# Fitting a helical minibinder to a HicB-like antitoxin

The chemical problem at this site was one of mixed character. The target, a HicB-like antitoxin domain-containing protein from Lactobacillaceae, presented aromatic and aliphatic side chains among acids and bases, spread over strands, helices and loops. A binder had to cover the greasy parts without stranding polar groups away from water.

Target sequence: MGNIRIYPVIITKNDNDTVPYFVEIPALDGYTQGTDIPDAITNARDYIGLVLMDKLDSKEPLPRSIFKTPKIKDAIVNLIDVDVDKYKKEHDMKKVKKTVMIPNYLNEKGNEAGLNFSELLTKAVEKAVKA

Starting binder, 76 residues: SEIARLQQLALLVVEAFKVQHKIIQMKLAEARENGFPEDSEEIQFLKKQKEIGDENSDGRMKEIWRQIQELQAAQQ

In silico complex, binder last:
Amino acid sequence: MGNIRIYPVIITKNDNDTVPYFVEIPALDGYTQGTDIPDAITNARDYIGLVLMDKLDSKEPLPRSIFKTPKIKDAIVNLIDVDVDKYKKEHDMKKVKKTVMIPNYLNEKGNEAGLNFSELLTKAVEKAVKA
Amino acid sequence: SEIARLQQLALLVVEAFKVQHKIIQMKLAEARENGFPEDSEEIQFLKKQKEIGDENSDGRMKEIWRQIQELQAAQQ
């Protein structure tokens, strides 16, 4: 079951900034930015995901969702949802043990070459899931 | 006062940046300890988030200080 949180984000544009879209996330006292509105929303979702995942990993309570979208002059106020459990699964860097079988001659050659089998497997899986 | 509000905002932005930076650095350290290579997708994602945070902190602090300077000049 997902652990969904929803927070308002406030996006303002300042043409004087090198990255023109500034994002405030009041529920988390957070800030980010974007080169355009889609980038700002993406970065906001990523900021929220990182903070909530860290709180979940630290066993801290997640701030409750906020559904209010205050009207602010010259700003875009958007509700952004994050499924924290899904986000954690997609960004979980904890190692798991995987028992695999390889031909012994490759095991011996790999050990002689100093190969990191875990690293090779990780790269191979990363490539395969993109295909 | 508006200057006092902006000064307080500057402090809050600095604190928020410190929190984000700490989270990213802890996640980078965890990935490196777990043997993820530097070209892995997750390490590259975290490096991008660090870059975004660093650029955002610089830009927002400059804008806050610019507004403070304008208000101080208007008081003269």

All structures and binding outcomes here were computational estimates, and none was measured. Each variant was built on the best design so far, the incumbent, and compared with it. Every change was in the binder.

## The connecting loop and second helix

The opening variant was Phe36→Val/Glu42→Trp. Both original residues touched target Met93, and Glu42 also packed against and hydrogen-bonded to target His91. The pair underperformed in silico, with no reliable placement on the target. Shrinking a hydrophobic contact or swapping an acid for a bulky ring could each have been responsible.

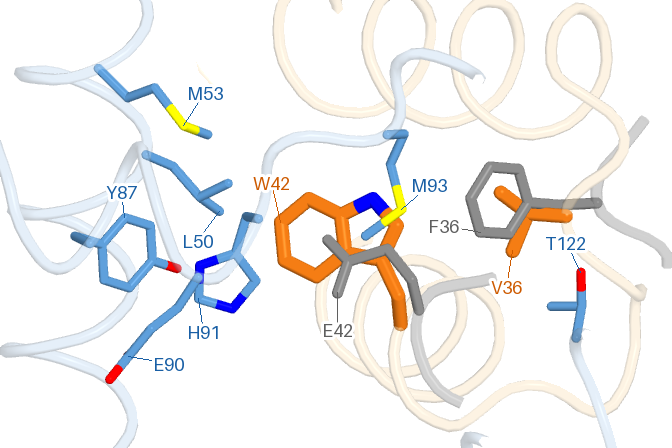
Phe36→Val/Glu42→Trp near target His91 and Met93, with old side chains gray, new ones orange and target residues blue. These views use one predicted model apiece and draw its polar contacts as dashes; the text counts only contacts that most of the models share.

Gly53→Gln added a side chain where the second helix had no consistent target contact. It underperformed the incumbent in the calculations, and its binding mode was uncertain. No lost contact explained this, though glycine may have left room for the helix to approach closely.

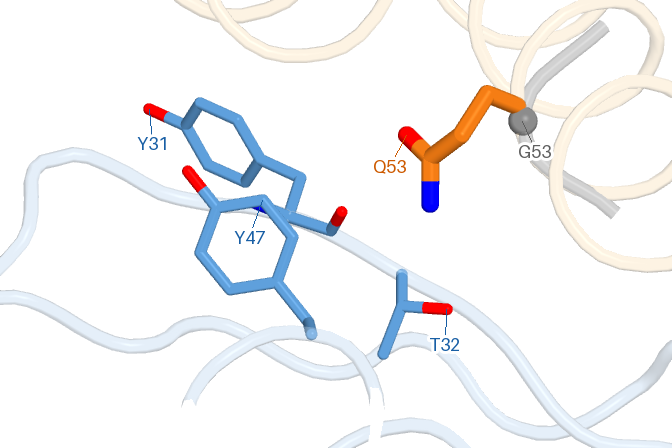
Gly53→Gln with target Tyr31, Thr32 and Tyr47.

Leu46→Glu replaced another residue resting on target Met93. Computed performance fell, and no convincing complex emerged. A carboxylate is costly to remove from water, and a methionine neighbor would probably have offered little in return.

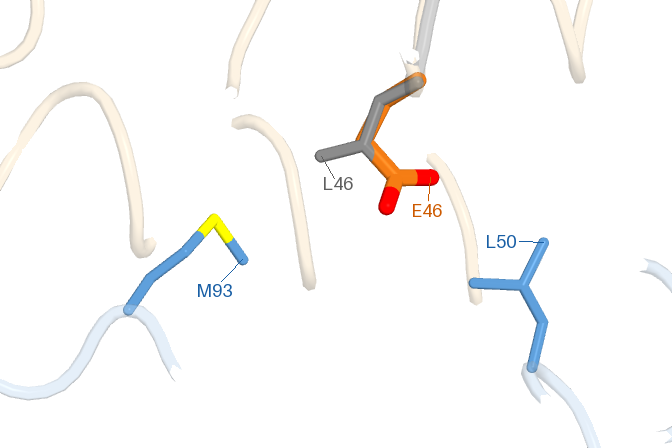
Leu46→Glu overlaid on the earlier pose, beside target Leu50 and Met93.

Arg60→Glu reversed the charge of a side chain lying against target Phe22. This variant underperformed in silico and could not be placed with confidence. Arginine's long chain and flat cationic tip can pair well with an aromatic ring, which the shorter, negative glutamate presumably could not imitate.

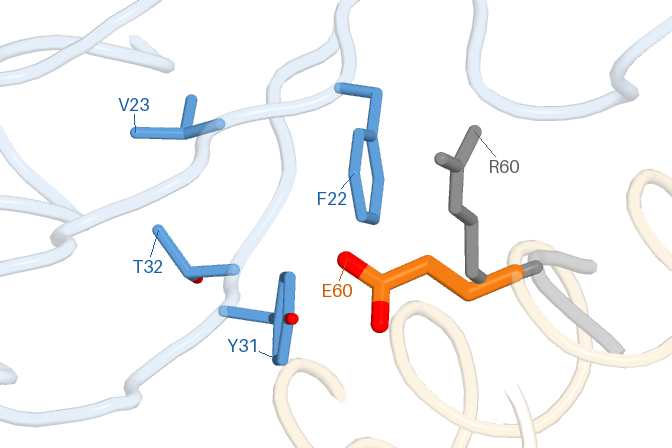
Arg60→Glu overlaid on the earlier pose, near target Phe22, Val23 and Tyr31.

## The first helix and the Met93 patch

Lys27→Gln/Arg60→Gln removed two positive charges. Lys27 had packed on target Met53 and formed a salt bridge with target Asp57, while Arg60 lay on target Phe22. The incumbent outperformed this variant computationally. Its docking was unresolved, and either shortened side chain might have cost a useful contact.

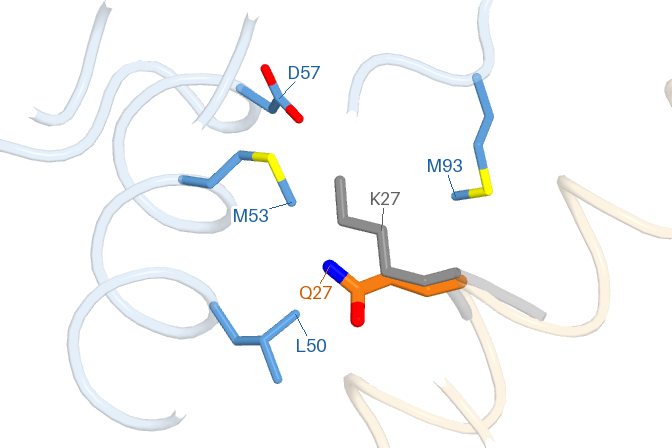
Lys27→Gln overlaid on the earlier pose, with target Met53 and Asp57.

Ile23→Gln/Asp39→Glu altered an isoleucine touching target Val51 and Asp54, along with the loop's salt bridge to target Lys123. The combination underperformed in silico and lacked a dependable pose. Asp39→Glu preserved charge, making the loss of hydrophobic packing a tempting explanation, but the two effects were not separated.

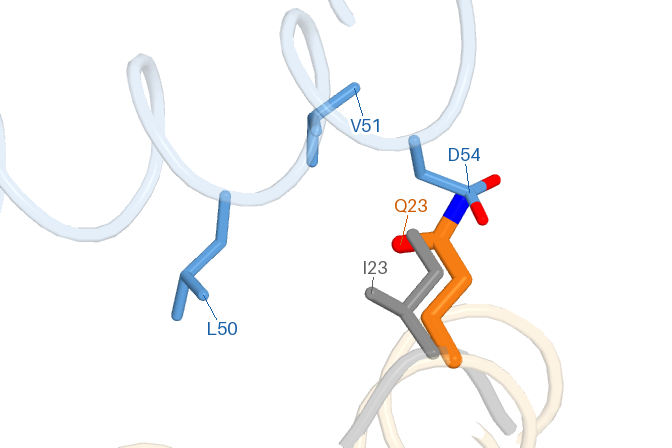
Ile23→Gln overlaid on the earlier pose, with target Leu50, Val51 and Asp54.

Asn34→Ile came at the end of the first helix, where asparagine hydrogen-bonded to the backbone of target Met93 and its own backbone bonded to target Lys95. The prediction was worse, with no well-defined complex. Isoleucine could not supply the side-chain hydrogen bond, and its branching may also have suited the helix end poorly.

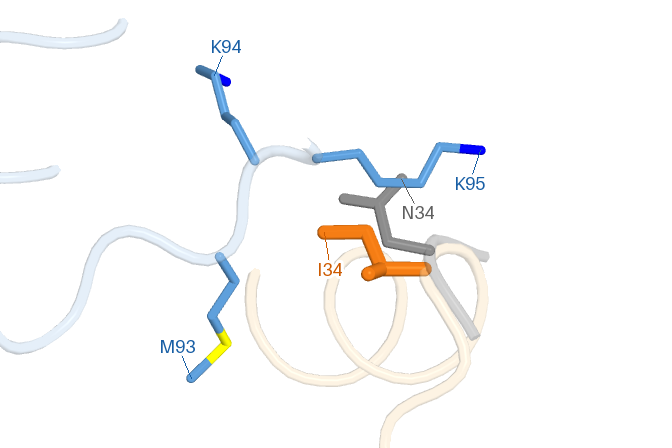
Asn34→Ile beside target Met93, Lys94 and Lys95.

Ala16→Leu enlarged a small residue that sat against target Tyr31. In silico it underperformed, leaving the binder's position in doubt. Although leucine generally suits aromatic neighbors, this spot may have had room for little more than a methyl group.

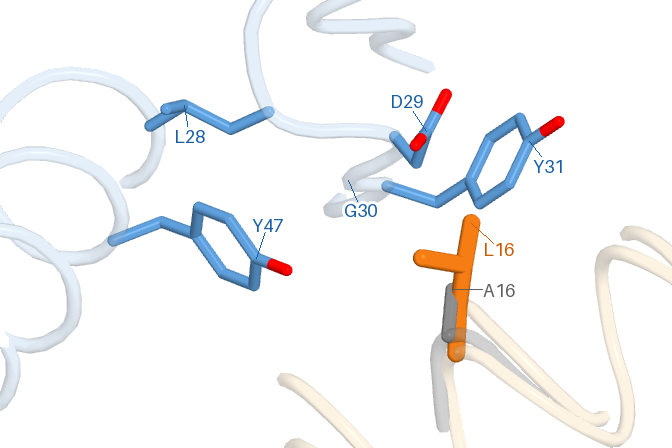
Ala16→Leu overlaid on the earlier pose, near target Gly30, Tyr31 and Tyr47.

Lys27→Gln was then tried alone, replacing the lysine that reached target Met53 and Asp57. It underperformed computationally, again without a trustworthy pose, so this change was harmful even with Arg60 intact. Glutamine may have been too short to cover the methionine and still engage the aspartate.

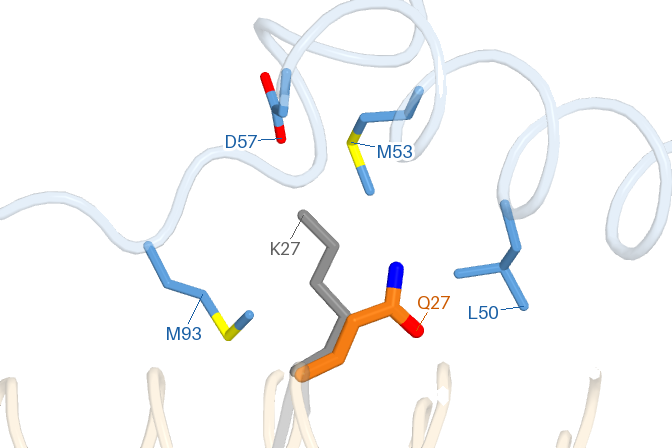
Lys27→Gln overlaid on the earlier pose, with target Leu50, Met53, Asp57 and Met93.

Glu42→Ile revisited the glutamate that touched target Met93 and hydrogen-bonded to target His91. The calculations favored the incumbent and gave no firm arrangement for the variant. Together with the earlier tryptophan-containing pair, this suggested that the position preferred a polar residue despite the nearby methionine.

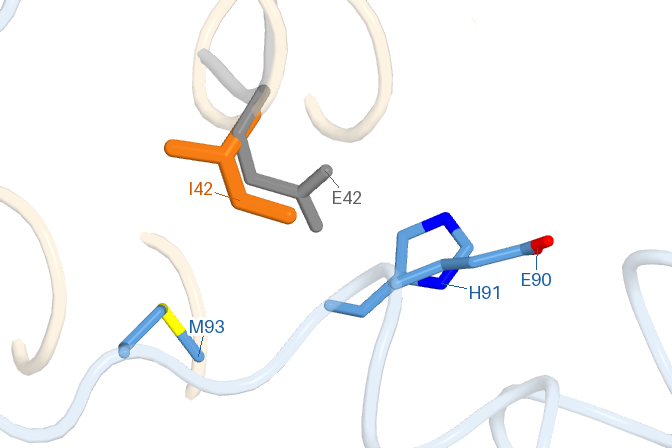
Glu42→Ile near target Glu90, His91 and Met93.

Ile23→Lys/Phe36→Arg put positive charges in place of the hydrophobic contacts with target Val51 and Asp54, and with target Met93, respectively. The variant underperformed in silico. Its pose was too uncertain to show whether lysine could pair with the aspartate, and lost packing at either position was a plausible cause.

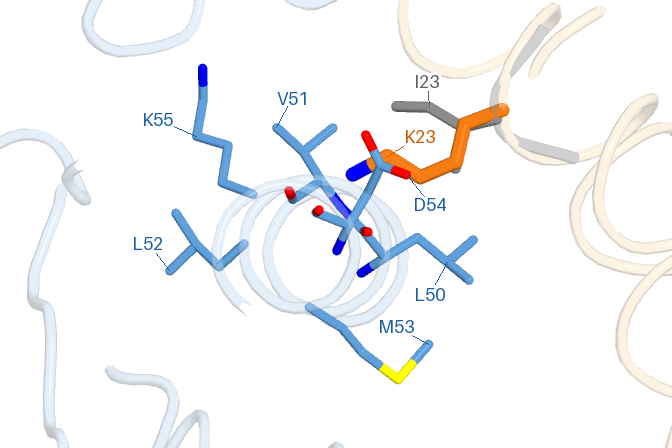
Ile23→Lys overlaid on the earlier pose, near target Val51, Asp54 and Lys55.

## Across from Gln33, Tyr31 and Leu50

Asn56→Ser shortened a second-helix residue that touched target Phe22, Thr32 and Gln33. It outperformed the starting design in silico and became the incumbent. Serine gave up the Phe22 contact, kept the other two and added a hydrogen bond to Gln33. A compact hydroxyl apparently fitted against this strand better than the larger amide.

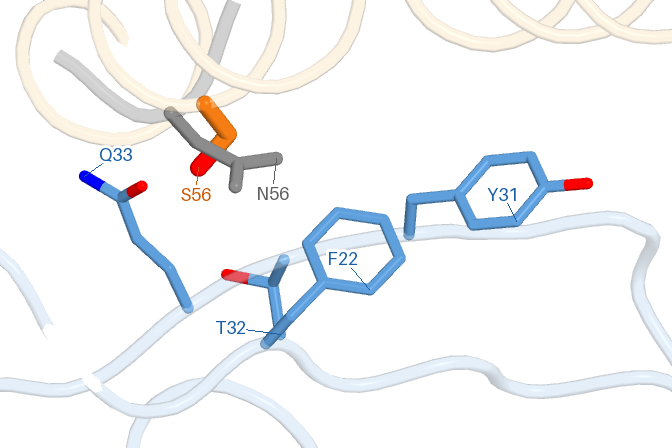
Asn56→Ser with target Phe22, Thr32 and Gln33.

On that Ser56 background, Ala16→Gln/Ile23→Tyr enlarged the residue against target Tyr31 and the one against target Val51 and Asp54. It underperformed by a wide computed margin, and no credible pose was found. Crowding at position 16 would have agreed with the leucine result, but the tyrosine could equally have interfered.

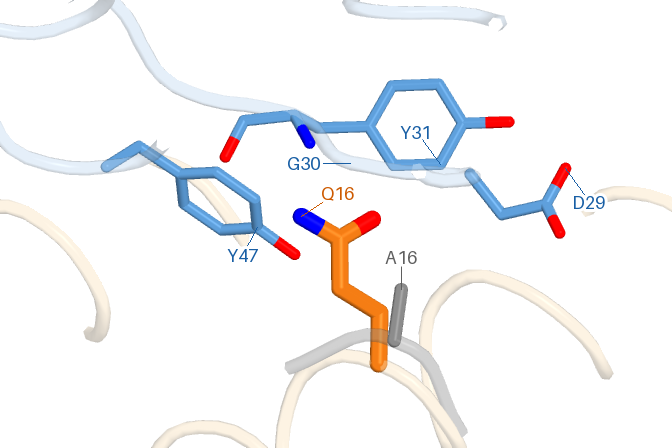
Ala16→Gln overlaid on the earlier pose, near target Gly30, Tyr31 and Tyr47.

Gln49→Leu made a contact with target Leu50 more hydrophobic. The variant fell short of the incumbent in silico, with its placement unsettled. The original contact did not explain why, although target Asp46 lay nearby and may have been a poor neighbor for a branched, nonpolar tip.

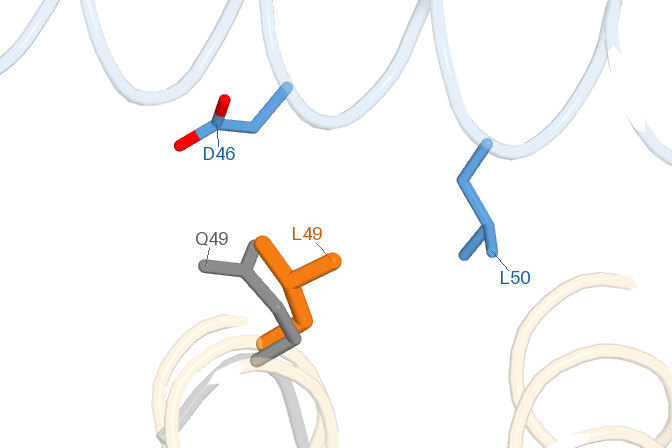
Gln49→Leu beside target Asp46 and Leu50.

## The faces of both helices

Lys27→Tyr replaced the lysine, which in the incumbent touched target Met53 and Met93 and formed the salt bridge with target Asp57. It greatly outperformed in silico and was carried forward with Ser56. Tyrosine packed against target Met53 and Asp54, hydrogen-bonded to their backbone, and made a hydrogen bond with Asp57.

Elsewhere, binder Gln49 gained a contact with target Asp46, binder Ile52 reached target Asn43, and the Ser56 backbone bonded to target Gln33, while the salt bridge from binder Glu41 to target Lys130 disappeared. Positive charge was therefore dispensable at position 27. Lysine and tyrosine both offered a long nonpolar body with a donor at the tip, and the rigid ring probably filled the space better.

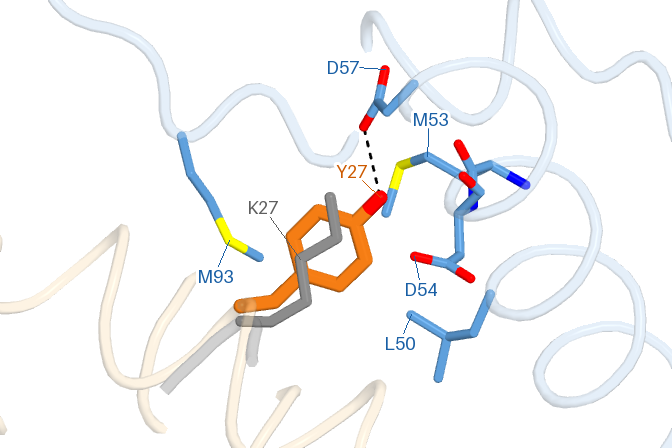
Lys27→Tyr with target Met53, Asp54, Asp57 and Met93.

Gln20→Phe/Glu63→Trp introduced two aromatic residues. Gln20 had packed on target Tyr47, whereas Glu63, initially hydrogen-bonded to target Asn14, no longer had a stable partner. The pair outperformed computationally and joined Tyr27 and Ser56 in the incumbent.

Phe20 covered target Tyr47 and Leu50, and Trp63 lay against target Phe22. Binder Pro37 picked up contacts with target Glu119 and Lys123, and binder Phe45 with target Leu50, although the Ser56 backbone bond to Gln33 was lost. Greater burial of hydrophobic surface was the likely benefit, but neither ring could be credited alone.

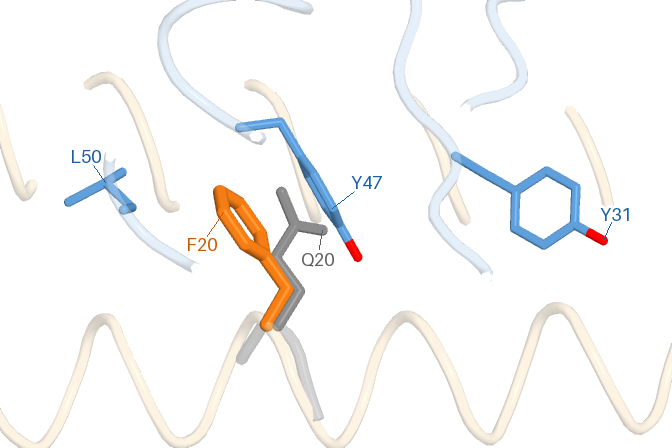
Gln20→Phe among target Tyr31, Tyr47 and Leu50.

Gly53→Gln was retried on this background, where the glycine still had no lasting target contact. It underperformed heavily in silico and yielded no clear binding mode. A setback on both backgrounds strengthened the inference that the helix needed clearance here.

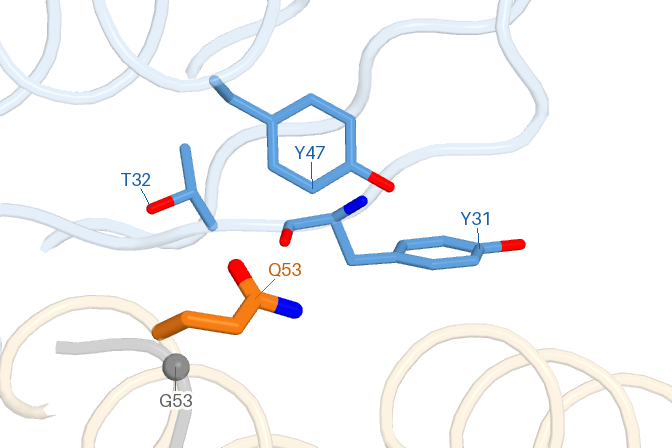
Gly53→Gln overlaid on the earlier pose, with target Tyr31, Thr32 and Tyr47.

Tyr27→Phe/Arg60→Gln altered both helices. Tyr27 held its hydrogen bonds around target Met53, Asp54 and Asp57 and also touched target Met93, while Arg60 now packed on target Phe22 and Tyr31 and bonded to the backbone of target Val23. Computed performance dropped sharply, and the complex became ill-defined. Losing the hydroxyl, the guanidinium group or both could have accounted for it.

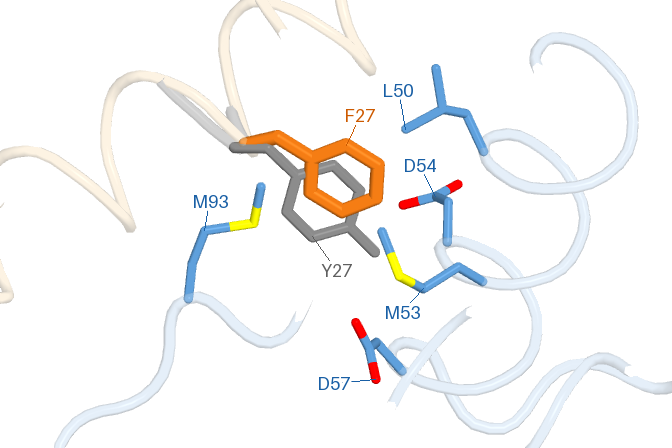
Tyr27→Phe overlaid on the earlier pose, near target Met53, Asp54 and Asp57.

Glu55→Gln neutralized a residue that only grazed target Gln33. The variant underperformed badly in silico, with no secure placement. So faint a contact did not explain the size of the loss, and an effect on the binder's own charge balance or helix was only a guess.

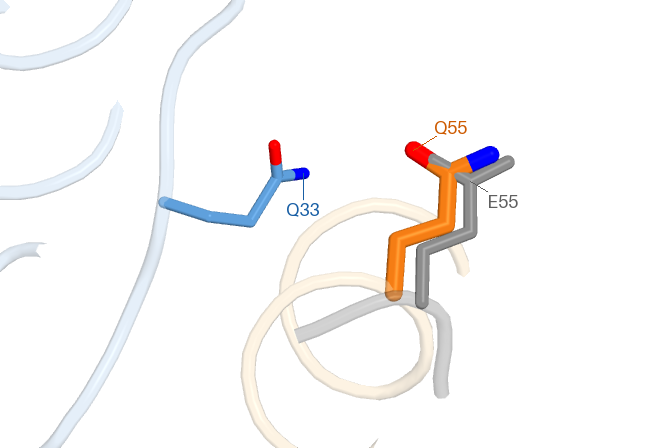
Glu55→Gln beside target Gln33.

## What the target's surface favored

The best design carried Gln20→Phe/Lys27→Tyr/Asn56→Ser/Glu63→Trp. It far outperformed the start in silico, and its predicted interface was confident.

Final binder: SEIARLQQLALLVVEAFKVFHKIIQMYLAEARENGFPEDSEEIQFLKKQKEIGDESSDGRMKWIWRQIQELQAAQQ

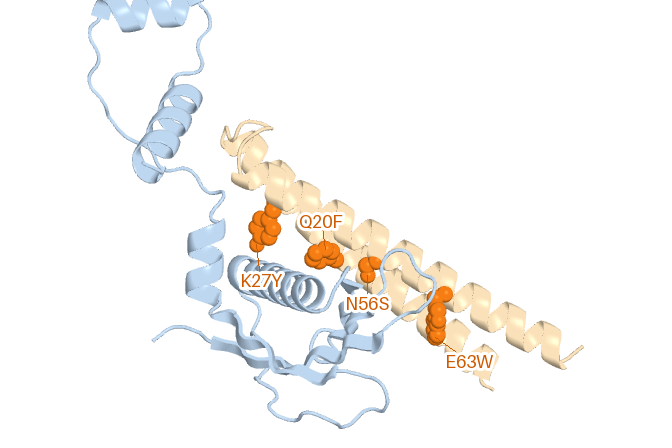
The final complex, with the target pale blue, the binder pale orange and side chains differing from the start as orange spheres.

The predictions favored a long side chain with a hydrogen-bonding tip at binder position 27, best supplied by tyrosine against target Met53, Asp54 and Asp57. They also favored small, polar Ser56 against target Thr32 and Gln33, and Arg60 across target Phe22 and Tyr31. Aromatic residues at positions 20 and 63, tested only together, covered target Tyr47, Leu50 and Phe22.

Around target Met93, the modelled preference was for hydrophobic Leu46 and a backbone hydrogen bond from Asn34. Binder Ile23 and Phe36 also supplied packing, though neither was changed alone. Glu42 was preferred to isoleucine, but in the final model it lacked its bond to target His91 and sat near the like charge of target Glu126, so its role remained uncertain.

The predictions argued against added bulk at Ala16 or Gly53, an acid at position 46 or 60, glutamine at position 27 or 55, and branched hydrophobic replacements for Asn34, Glu42 or Gln49. Overall, they favored rings over the target's open hydrophobic surface, small residues where the chains seemed to approach closely, and polar tips wherever a hydrogen-bond partner was within reach.